# Shaping a minibinder for a bacterial RES domain-containing protein

The starting design is a 79-residue minibinder that lays its second helix across the target, a bacterial RES domain-containing protein, while its first helix adds a smaller patch. None of these binders has been made or assayed: structures and outcomes alike are computed.

Target sequence: MRLYRICPERYLEDYSGRGASYRDGARWNSAGHPVLYFACSAATALLELANYLPSPRLVPADYRLGVYQLPDEIAQETLARAALPPDWAAYPYPEATRRKGDAWLKAGKHLILLVPSAAVPGGLDDIAVFNPAHPQSARIRLNKAYTDLYNARTFRGIGAEEK

Starting design: DREARRYVRYLRRKIRPLMRKYRRVRARGSSGAIRKELEKIKIEILHYLRSARIVKLGTTDPEITRQLLELFREYKRLV

This is the structural model for those sequences.
Amino acid sequence: MRLYRICPERYLEDYSGRGASYRDGARWNSAGHPVLYFACSAATALLELANYLPSPRLVPADYRLGVYQLPDEIAQETLARAALPPDWAAYPYPEATRRKGDAWLKAGKHLILLVPSAAVPGGLDDIAVFNPAHPQSARIRLNKAYTDLYNARTFRGIGAEEK
Amino acid sequence: DREARRYVRYLRRKIRPLMRKYRRVRARGSSGAIRKELEKIKIEILHYLRSARIVKLGTTDPEITRQLLELFREYKRLV
Repeated sequence: MRLYRICPERYLEDYSGRGASYRDGARWNSAGHPVLYFACSAATALLELANYLPSPRLVPADYRLGVYQLPDEIAQETLARAALPPDWAAYPYPEATRRKGDAWLKAGKHLILLVPSAAVPGGLDDIAVFNPAHPQSARIRLNKAYTDLYNARTFRGIGAEEK
Repeated sequence: DREARRYVRYLRRKIRPLMRKYRRVRARGSSGAIRKELEKIKIEILHYLRSARIVKLGTTDPEITRQLLELFREYKRLV
């Protein structure tokens, strides 16, 4: 299983899960739960980061797209579409997705929970909720890291001028 | 640079009204409904603060850094 995460270079191999999602919560967790979020494609990782940026020129120089590998036999679960709360894609994050993620993390049965990305229309691509407390968490490996996250044409179509 | 300064002005315009709204809602009481509303406002503030942290990591401009640190301090005092 190949996974993707964008973060500063110094955190590429920090699997503690005690970053921003732990401190502040995210869509699938309340604050106080060690957790990591990975994208299931490089394109989805870039789209998720774009939520926080007006342009690619403001990406810090030490940011990297990390490409990670997990063995195919790791304990993973896909959240069935029928089990998605009806407001799962809402912003601000709904309580229903946070409750499901908190319960999943607390149960501790699987390393990976696959859920749809709210950044992709129709949830057509997934993100991976990673439980750092799961015994198989030590099996994750960083394969590669890339710079130059967005090409020069990214966001040009929305009328922003280069400065 | 110029783009970063413009974006910081935007972030301040988004965050400060949200912080004022948070204070107003908190002043109304401590019911379950109020706690849910406060959490939604906090999620919105944290979105813009994550953008602010990204800008801070990418800038060498001390005035931008000072403005962003003040926003982070304001949030800490709020919650």

Binder Ile43 rests on the target's Tyr91–Tyr93 loop, and binder His47, Arg50, Ser51 and Ile54 gather around target Tyr52. Below, residues belong to the binder unless marked as the target's. Each variant is built on the running best, initially the starting design, and compared with it.

## Variant 1

Problem: Glu3 contacts target Ser55, Arg57 and Leu58, Arg50 lies against target Tyr52, and Arg53 forms a salt bridge with target Asp24. What follows from proline in place of Glu3 and glutamine in place of both arginines?

Solution: The combination is predicted to impair binding. Pro3 touches only target Arg57, Gln50 stays against target Tyr52, and Gln53 has no lasting partner. Losing several charged side chains together may be the cost.

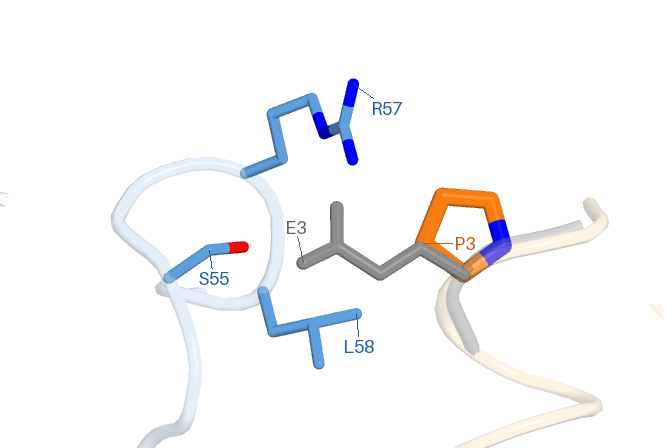
Proline in place of Glu3, with the old side chain gray, the new one orange, and target Ser55, Arg57 and Leu58 blue. The close-ups each come from a single predicted structure, whose polar contacts are dashed; some don't hold up in repeat predictions, and the text doesn't count them.

## Variant 2

Problem: Lys40 touches target Pro92, Arg53 pairs with target Asp24, and Ile54 meets target Tyr52 and Pro60. What about tyrosine in place of Lys40, histidine in place of Arg53 and valine in place of Ile54?

Solution: This is a far poorer predicted binder. Tyr40 keeps its neighbor, but His53 disengages, Val54 no longer reaches target Tyr52, and Tyr7 loses its hydrogen bond to that residue's backbone. Valine may be too small to fill the site.

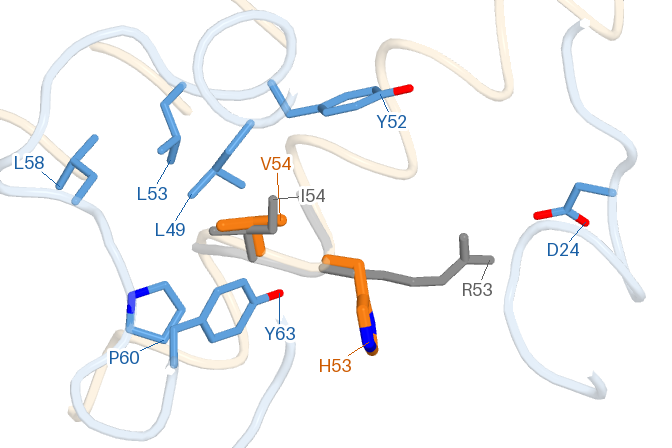
Valine in place of Ile54 and histidine in place of Arg53, with target Asp24, Tyr52 and Pro60.

## Variant 3

Problem: Glu44 rests on target Pro92, and Ile54 on target Tyr52 and Pro60. How does the design fare with valine in place of Glu44 and phenylalanine in place of Ile54?

Solution: The pair is predicted to impair binding severely. The binder cannot be placed reliably, so no contacts explain the result.

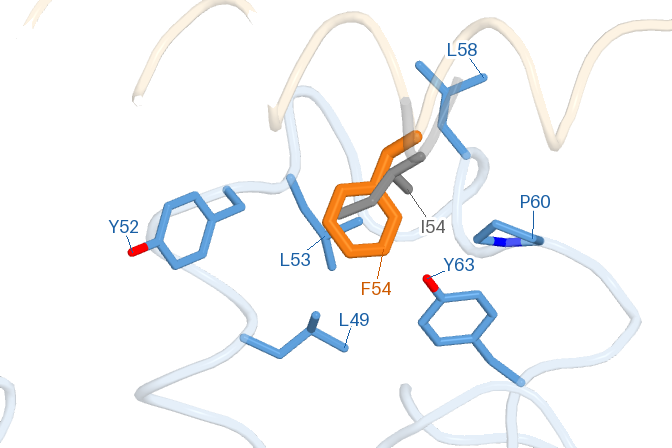
Phenylalanine in place of Ile54, with target Tyr52, Pro60 and Tyr63.

## Variant 4

Problem: Ile54 and Leu57 share target Pro60, and Ile54 also touches target Tyr52. What does tyrosine in place of each do?

Solution: It makes a much poorer predicted binder. Tyr57 stays on target Pro60 and Tyr54 adds target Leu49, Leu53 and Tyr63, yet Tyr7's hydrogen bond and Arg53's salt bridge disappear. The bulky rings may gain local contacts by displacing the rest of the binder.

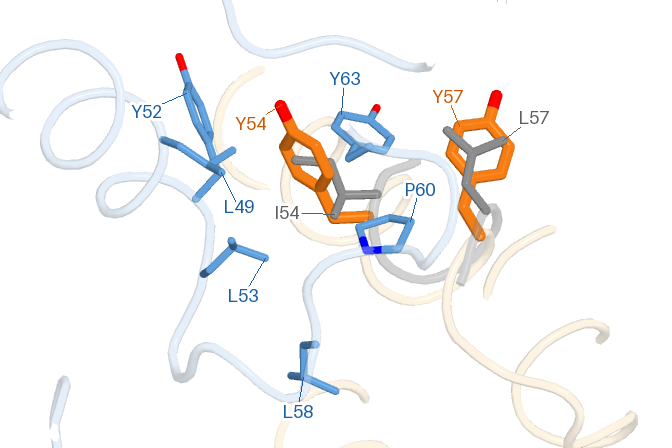
Tyrosine in place of Ile54 and Leu57, with target Leu49, Tyr52, Pro60 and Tyr63.

## Variant 5

Problem: Glu3 pairs with target Arg57, Lys40 touches target Pro92, and Leu57 touches target Pro60. What comes of lysine in place of Glu3, arginine in place of Lys40 and glutamate in place of Leu57?

Solution: Predicted binding is about the same, and the changes are not kept. Lys3 puts a like charge beside target Arg57, Arg40 stays on target Pro92, and Arg53's salt bridge is lost. Glu57 touches target Pro60 and hydrogen-bonds to target Tyr63, so gains and losses may cancel.

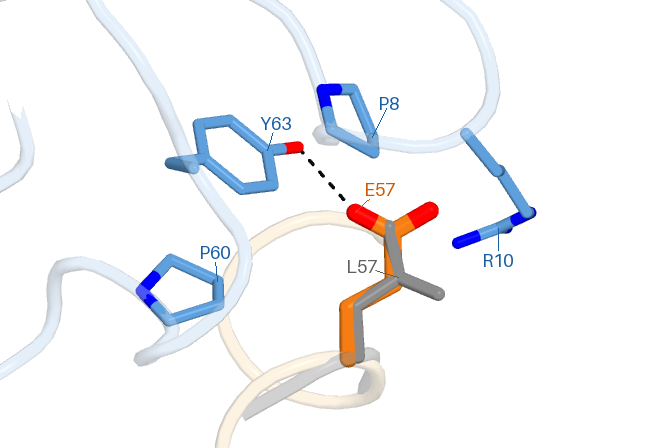
Glutamate in place of Leu57, with target Arg10, Pro60 and Tyr63.

## Variant 6

Problem: Glu3 bonds to target Ser55 and Arg57, Lys40 meets target Pro92, and Ser51 hydrogen-bonds to the backbone of target Tyr52. What happens with tyrosine in place of Glu3, phenylalanine in place of Lys40 and valine in place of Ser51?

Solution: These changes are predicted to impair binding greatly. Tyr3 hydrogen-bonds to target Ser55 and Arg57, Phe40 meets target Pro92, and Val51 touches target Tyr52 and Pro54. Neither Val51 nor Tyr7 bonds to the backbone of target Tyr52, perhaps leaving a covered polar group unsatisfied.

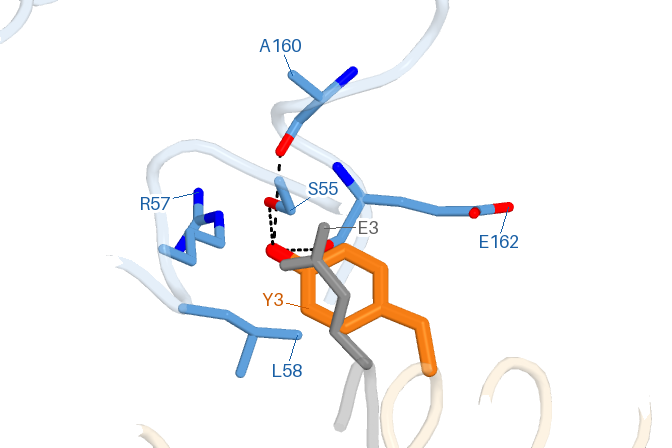
Tyrosine in place of Glu3, with target Ser55, Arg57 and Leu58.

## Variant 7

Problem: Lys40, Leu46 and Arg50 touch target Pro92, Asp24 and Tyr52, respectively. What is the effect of arginine in place of Lys40, phenylalanine in place of Leu46 and tryptophan in place of Arg50?

Solution: A far poorer predicted binder results. All three positions keep their partners, and Trp50 adds target Ala20. The contacts explain little, though large rings may suit the acidic surroundings of target Asp24 badly.

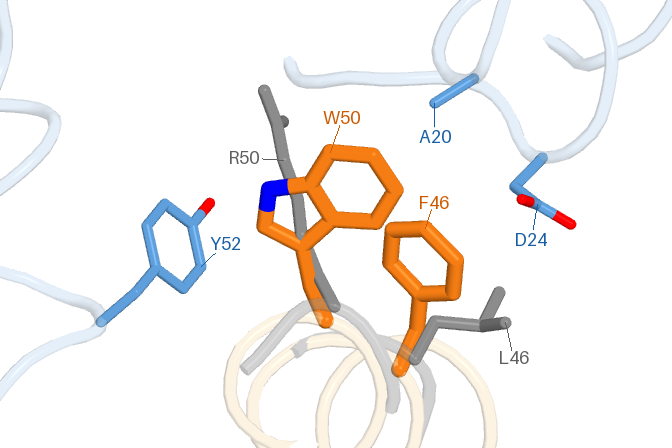
Tryptophan in place of Arg50 and phenylalanine in place of Leu46, with target Ala20, Asp24 and Tyr52.

## Variant 8

Problem: Tyr7 hydrogen-bonds to the backbone of target Tyr52 and lies on target Pro54 and Leu58, while Glu44 touches target Pro92. What about phenylalanine in place of Tyr7 and methionine in place of Glu44?

Solution: The pair is predicted to improve binding, and this variant becomes the running best. Phe7 gives up the hydrogen bond but adds target Leu53, Met44 adds target Tyr91, and Ile54 reaches target Tyr63. Broader nonpolar contact plausibly outweighs the loss of that bond and of Arg53's salt bridge, though neither change can be credited alone.

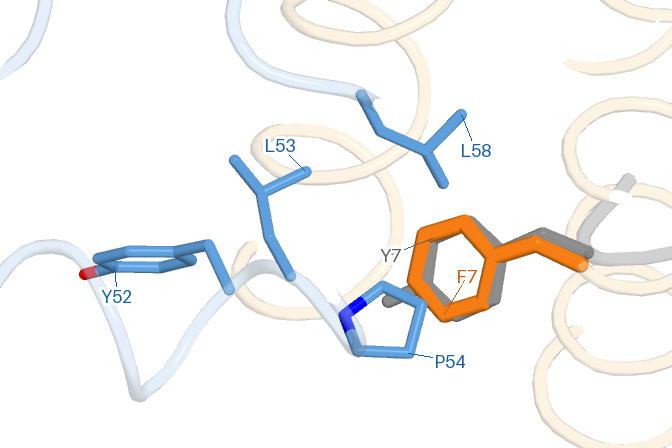
Phenylalanine in place of Tyr7, with target Tyr52, Leu53, Pro54 and Leu58.

## Variant 9

Problem: Phe7 covers target Leu53, Pro54 and Leu58, and Lys40 touches target Pro92. What does methionine in place of each do?

Solution: It is predicted to impair binding sharply. Met40 keeps its neighbor, but Met7 misses target Leu53, Ile43 leaves target Arg98, and Ile54 leaves target Tyr63. A flexible chain at position 7 may seat the binder less firmly than a ring.

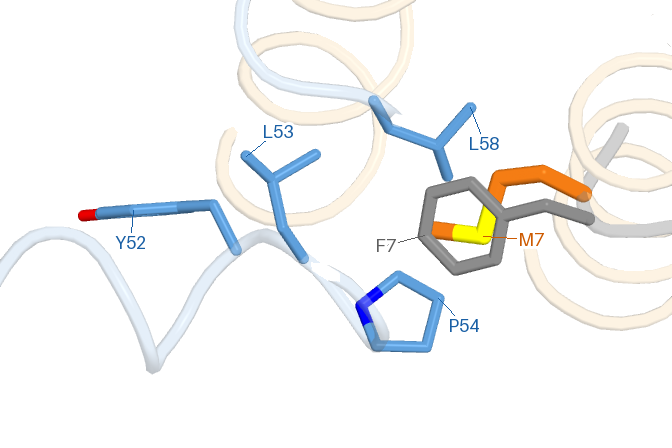
Methionine in place of Phe7, with target Leu53, Pro54 and Leu58.

## Variant 10

Problem: Phe7 lies on target Leu53, Pro54 and Leu58, and Leu57 on target Pro60. What follows from leucine in place of Phe7 and valine in place of Leu57?

Solution: The variant is a poorer predicted binder. Val57 holds target Pro60, but Leu7 falls short of target Leu53, and His47 loses its hydrogen bond to the backbone of target Asn51. The smaller side chains probably loosen the fit.

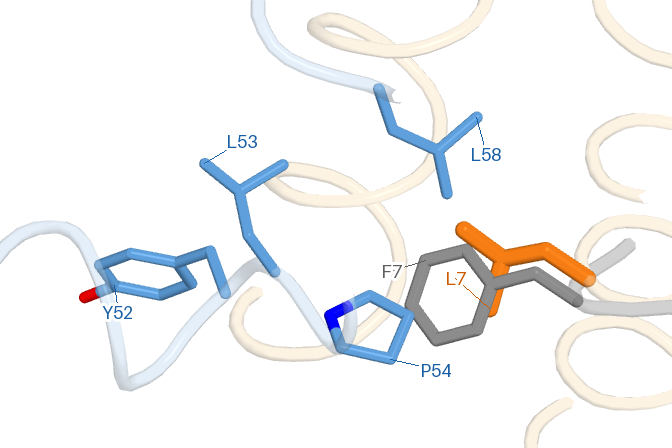
Leucine in place of Phe7, with target Leu53, Pro54 and Leu58.

## Variant 11

Problem: Ala4 grazes target Leu58, while His47 and Ser51 hydrogen-bond to the backbone of target Asn51 and Tyr52, respectively. What happens with phenylalanine in place of Ala4 and leucine in place of both His47 and Ser51?

Solution: Together they are predicted to impair binding severely, and no dependable arrangement of the complex emerges. Leucine side chains cannot make those hydrogen bonds, which is one possible cause.

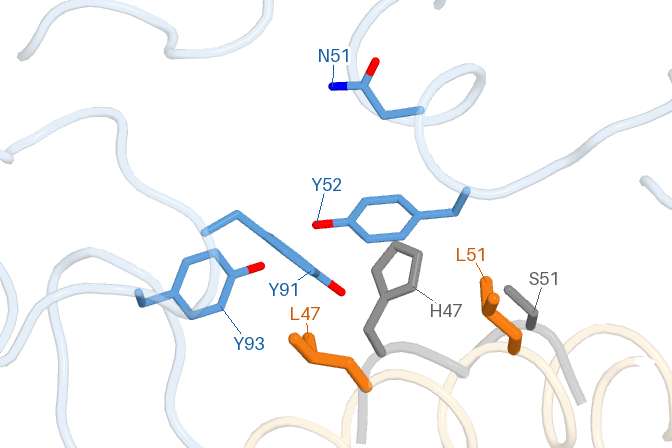
Leucine in place of His47 and Ser51, with target Asn51, Tyr52 and Tyr91.

## Variant 12

Problem: Phe7 covers target Leu53, Pro54 and Leu58, Ile43 meets target Tyr91–Tyr93 and Arg98, and Arg50 touches target Tyr52. What comes of valine in place of both Phe7 and Ile43, with methionine in place of Arg50?

Solution: This is a much poorer predicted binder. Met50 keeps its partner and Val43 makes a backbone hydrogen bond to target Tyr91, but Val7 loses target Leu53 and Val43 loses target Arg98. The valines may leave both patches underfilled.

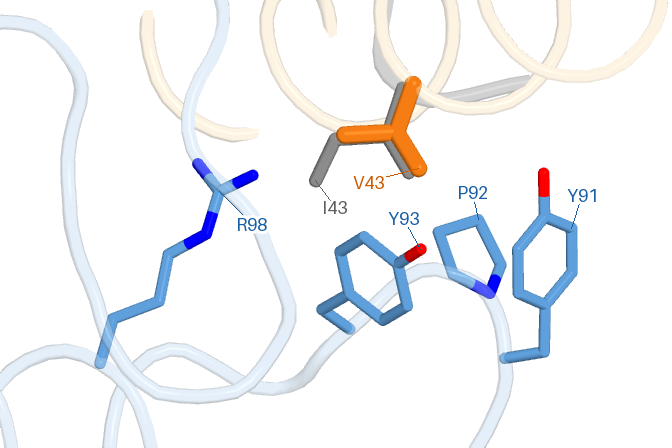
Valine in place of Ile43, with target Tyr91, Pro92, Tyr93 and Arg98.

## Variant 13

Problem: Ala4 skims target Leu58, Phe7 covers target Leu53, Pro54 and Leu58, and Ile43 meets target Tyr91–Tyr93 and Arg98. What about leucine in place of Ala4, tyrosine in place of Phe7 and valine in place of Ile43?

Solution: The set is predicted to impair binding. Leu4 settles on target Leu58, but Tyr7 misses target Leu53 and Val43 retains only target Pro92 and Tyr93. Thinner packing at both sites is a plausible reason.

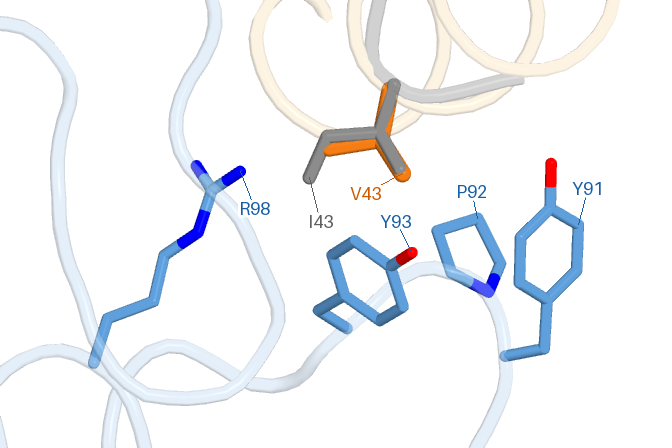
Valine in place of Ile43, with target Tyr91, Pro92, Tyr93 and Arg98.

## Variant 14

Problem: Glu39 forms a salt bridge with target Arg98, which Ile43 touches along with target Tyr91–Tyr93. How does the design fare with aspartate in place of Glu39 and leucine in place of Ile43?

Solution: Predicted binding is essentially unchanged, and the running best stands. Asp39 preserves the bridge, while Leu43 touches only target Pro92 and Tyr93. Val43 has the same partners in variant 13, so side-chain volume may matter more here than the exact contacts.

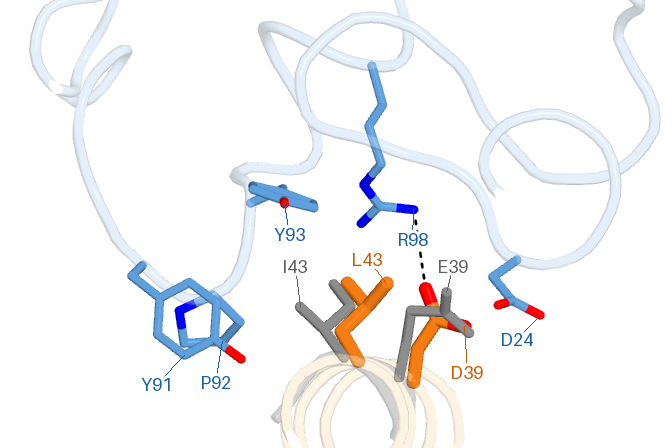
Leucine in place of Ile43 and aspartate in place of Glu39, with target Pro92, Tyr93 and Arg98.

## Variant 15

Problem: Phe7 lies on target Leu53, Pro54 and Leu58, Met44 on target Tyr91 and Pro92, and Leu57 on target Pro60. What follows from tyrosine in place of Phe7, glutamine in place of Met44 and glutamate in place of Leu57?

Solution: The variant is a comparable predicted binder and is not kept. Tyr7 trades target Leu53 for a hydrogen bond to the backbone of target Tyr52, Gln44 touches only target Pro92, and Glu57 hydrogen-bonds to target Tyr63. Polar gains may offset lost packing.

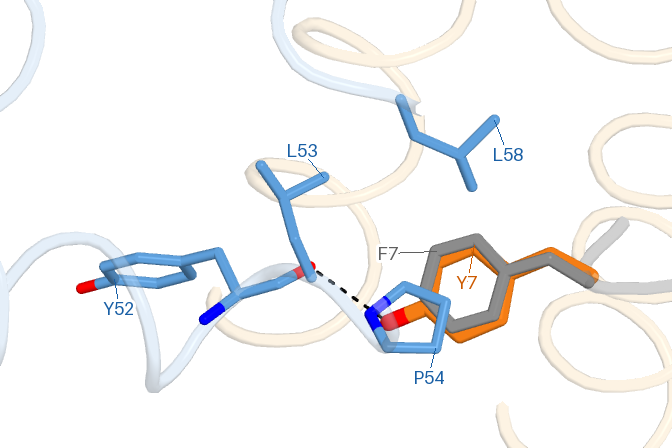
Tyrosine in place of Phe7, with target Tyr52, Leu53, Pro54 and Leu58.

## Variant 16

Problem: Ala4 brushes target Leu58, Pro17 has no regular target partner, and Leu57 touches target Pro60. What happens with arginine in place of Ala4, glycine in place of Pro17 and glutamate in place of Leu57?

Solution: This is a better predicted binder and becomes the running best. Arg4 rests on target Leu58, and Gly17 stays out of the interface. Glu57 lies against target Pro60 and Tyr63 and forms a salt bridge with target Arg10, absent in variants 5 and 15. That bridge may help, as may removing a proline from the first helix, but the contributions cannot be separated.

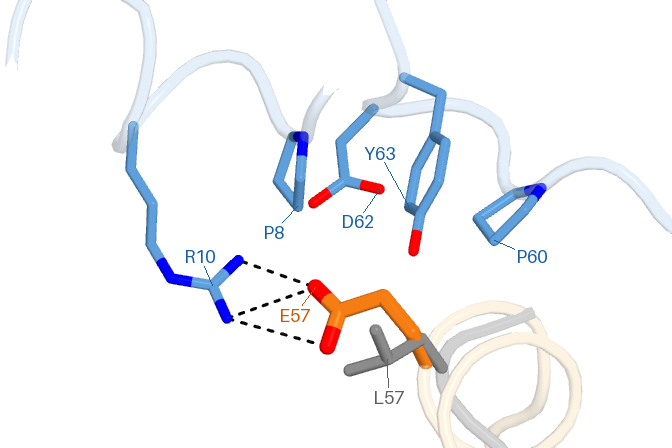
Glutamate in place of Leu57, with target Arg10, Pro60 and Tyr63.

## What the predictions favor

Variant 16 is the overall best and a better predicted binder than the start, with a confidently modelled interface. It carries Phe7 and Met44 from variant 8, plus Arg4, Gly17 and Glu57.

Final design: DRERRRFVRYLRRKIRGLMRKYRRVRARGSSGAIRKELEKIKIMILHYLRSARIVKEGTTDPEITRQLLELFREYKRLV

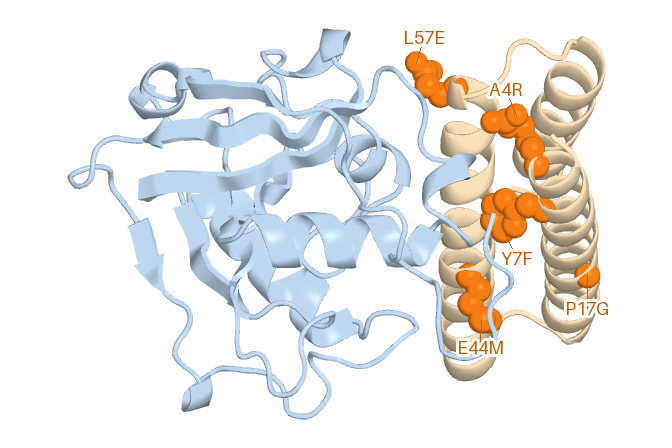
The final complex, with the target pale blue, the binder pale orange, and side chains that differ from the start as orange spheres.

Because changes always come in groups, each preference is an inference. At the center, the predictions favor His47 and Ser51, polar side chains that bond to the backbone of target Asn51 and Tyr52. Around them they favor fitted nonpolar groups: an aromatic ring at position 7, isoleucine or leucine at 43, methionine at 44 and isoleucine at 54. At the edges, acidic side chains at 39 and 57 complement target Arg98 and Arg10, whereas Arg53's salt bridge appears dispensable.

The predictions argue against replacing the central hydrogen-bonding residues with hydrophobic ones, removing the ring at 7, shrinking 43 or 54 to valine, giving up Arg50, or crowding aromatic rings into positions 40, 46, 50, 54 and 57.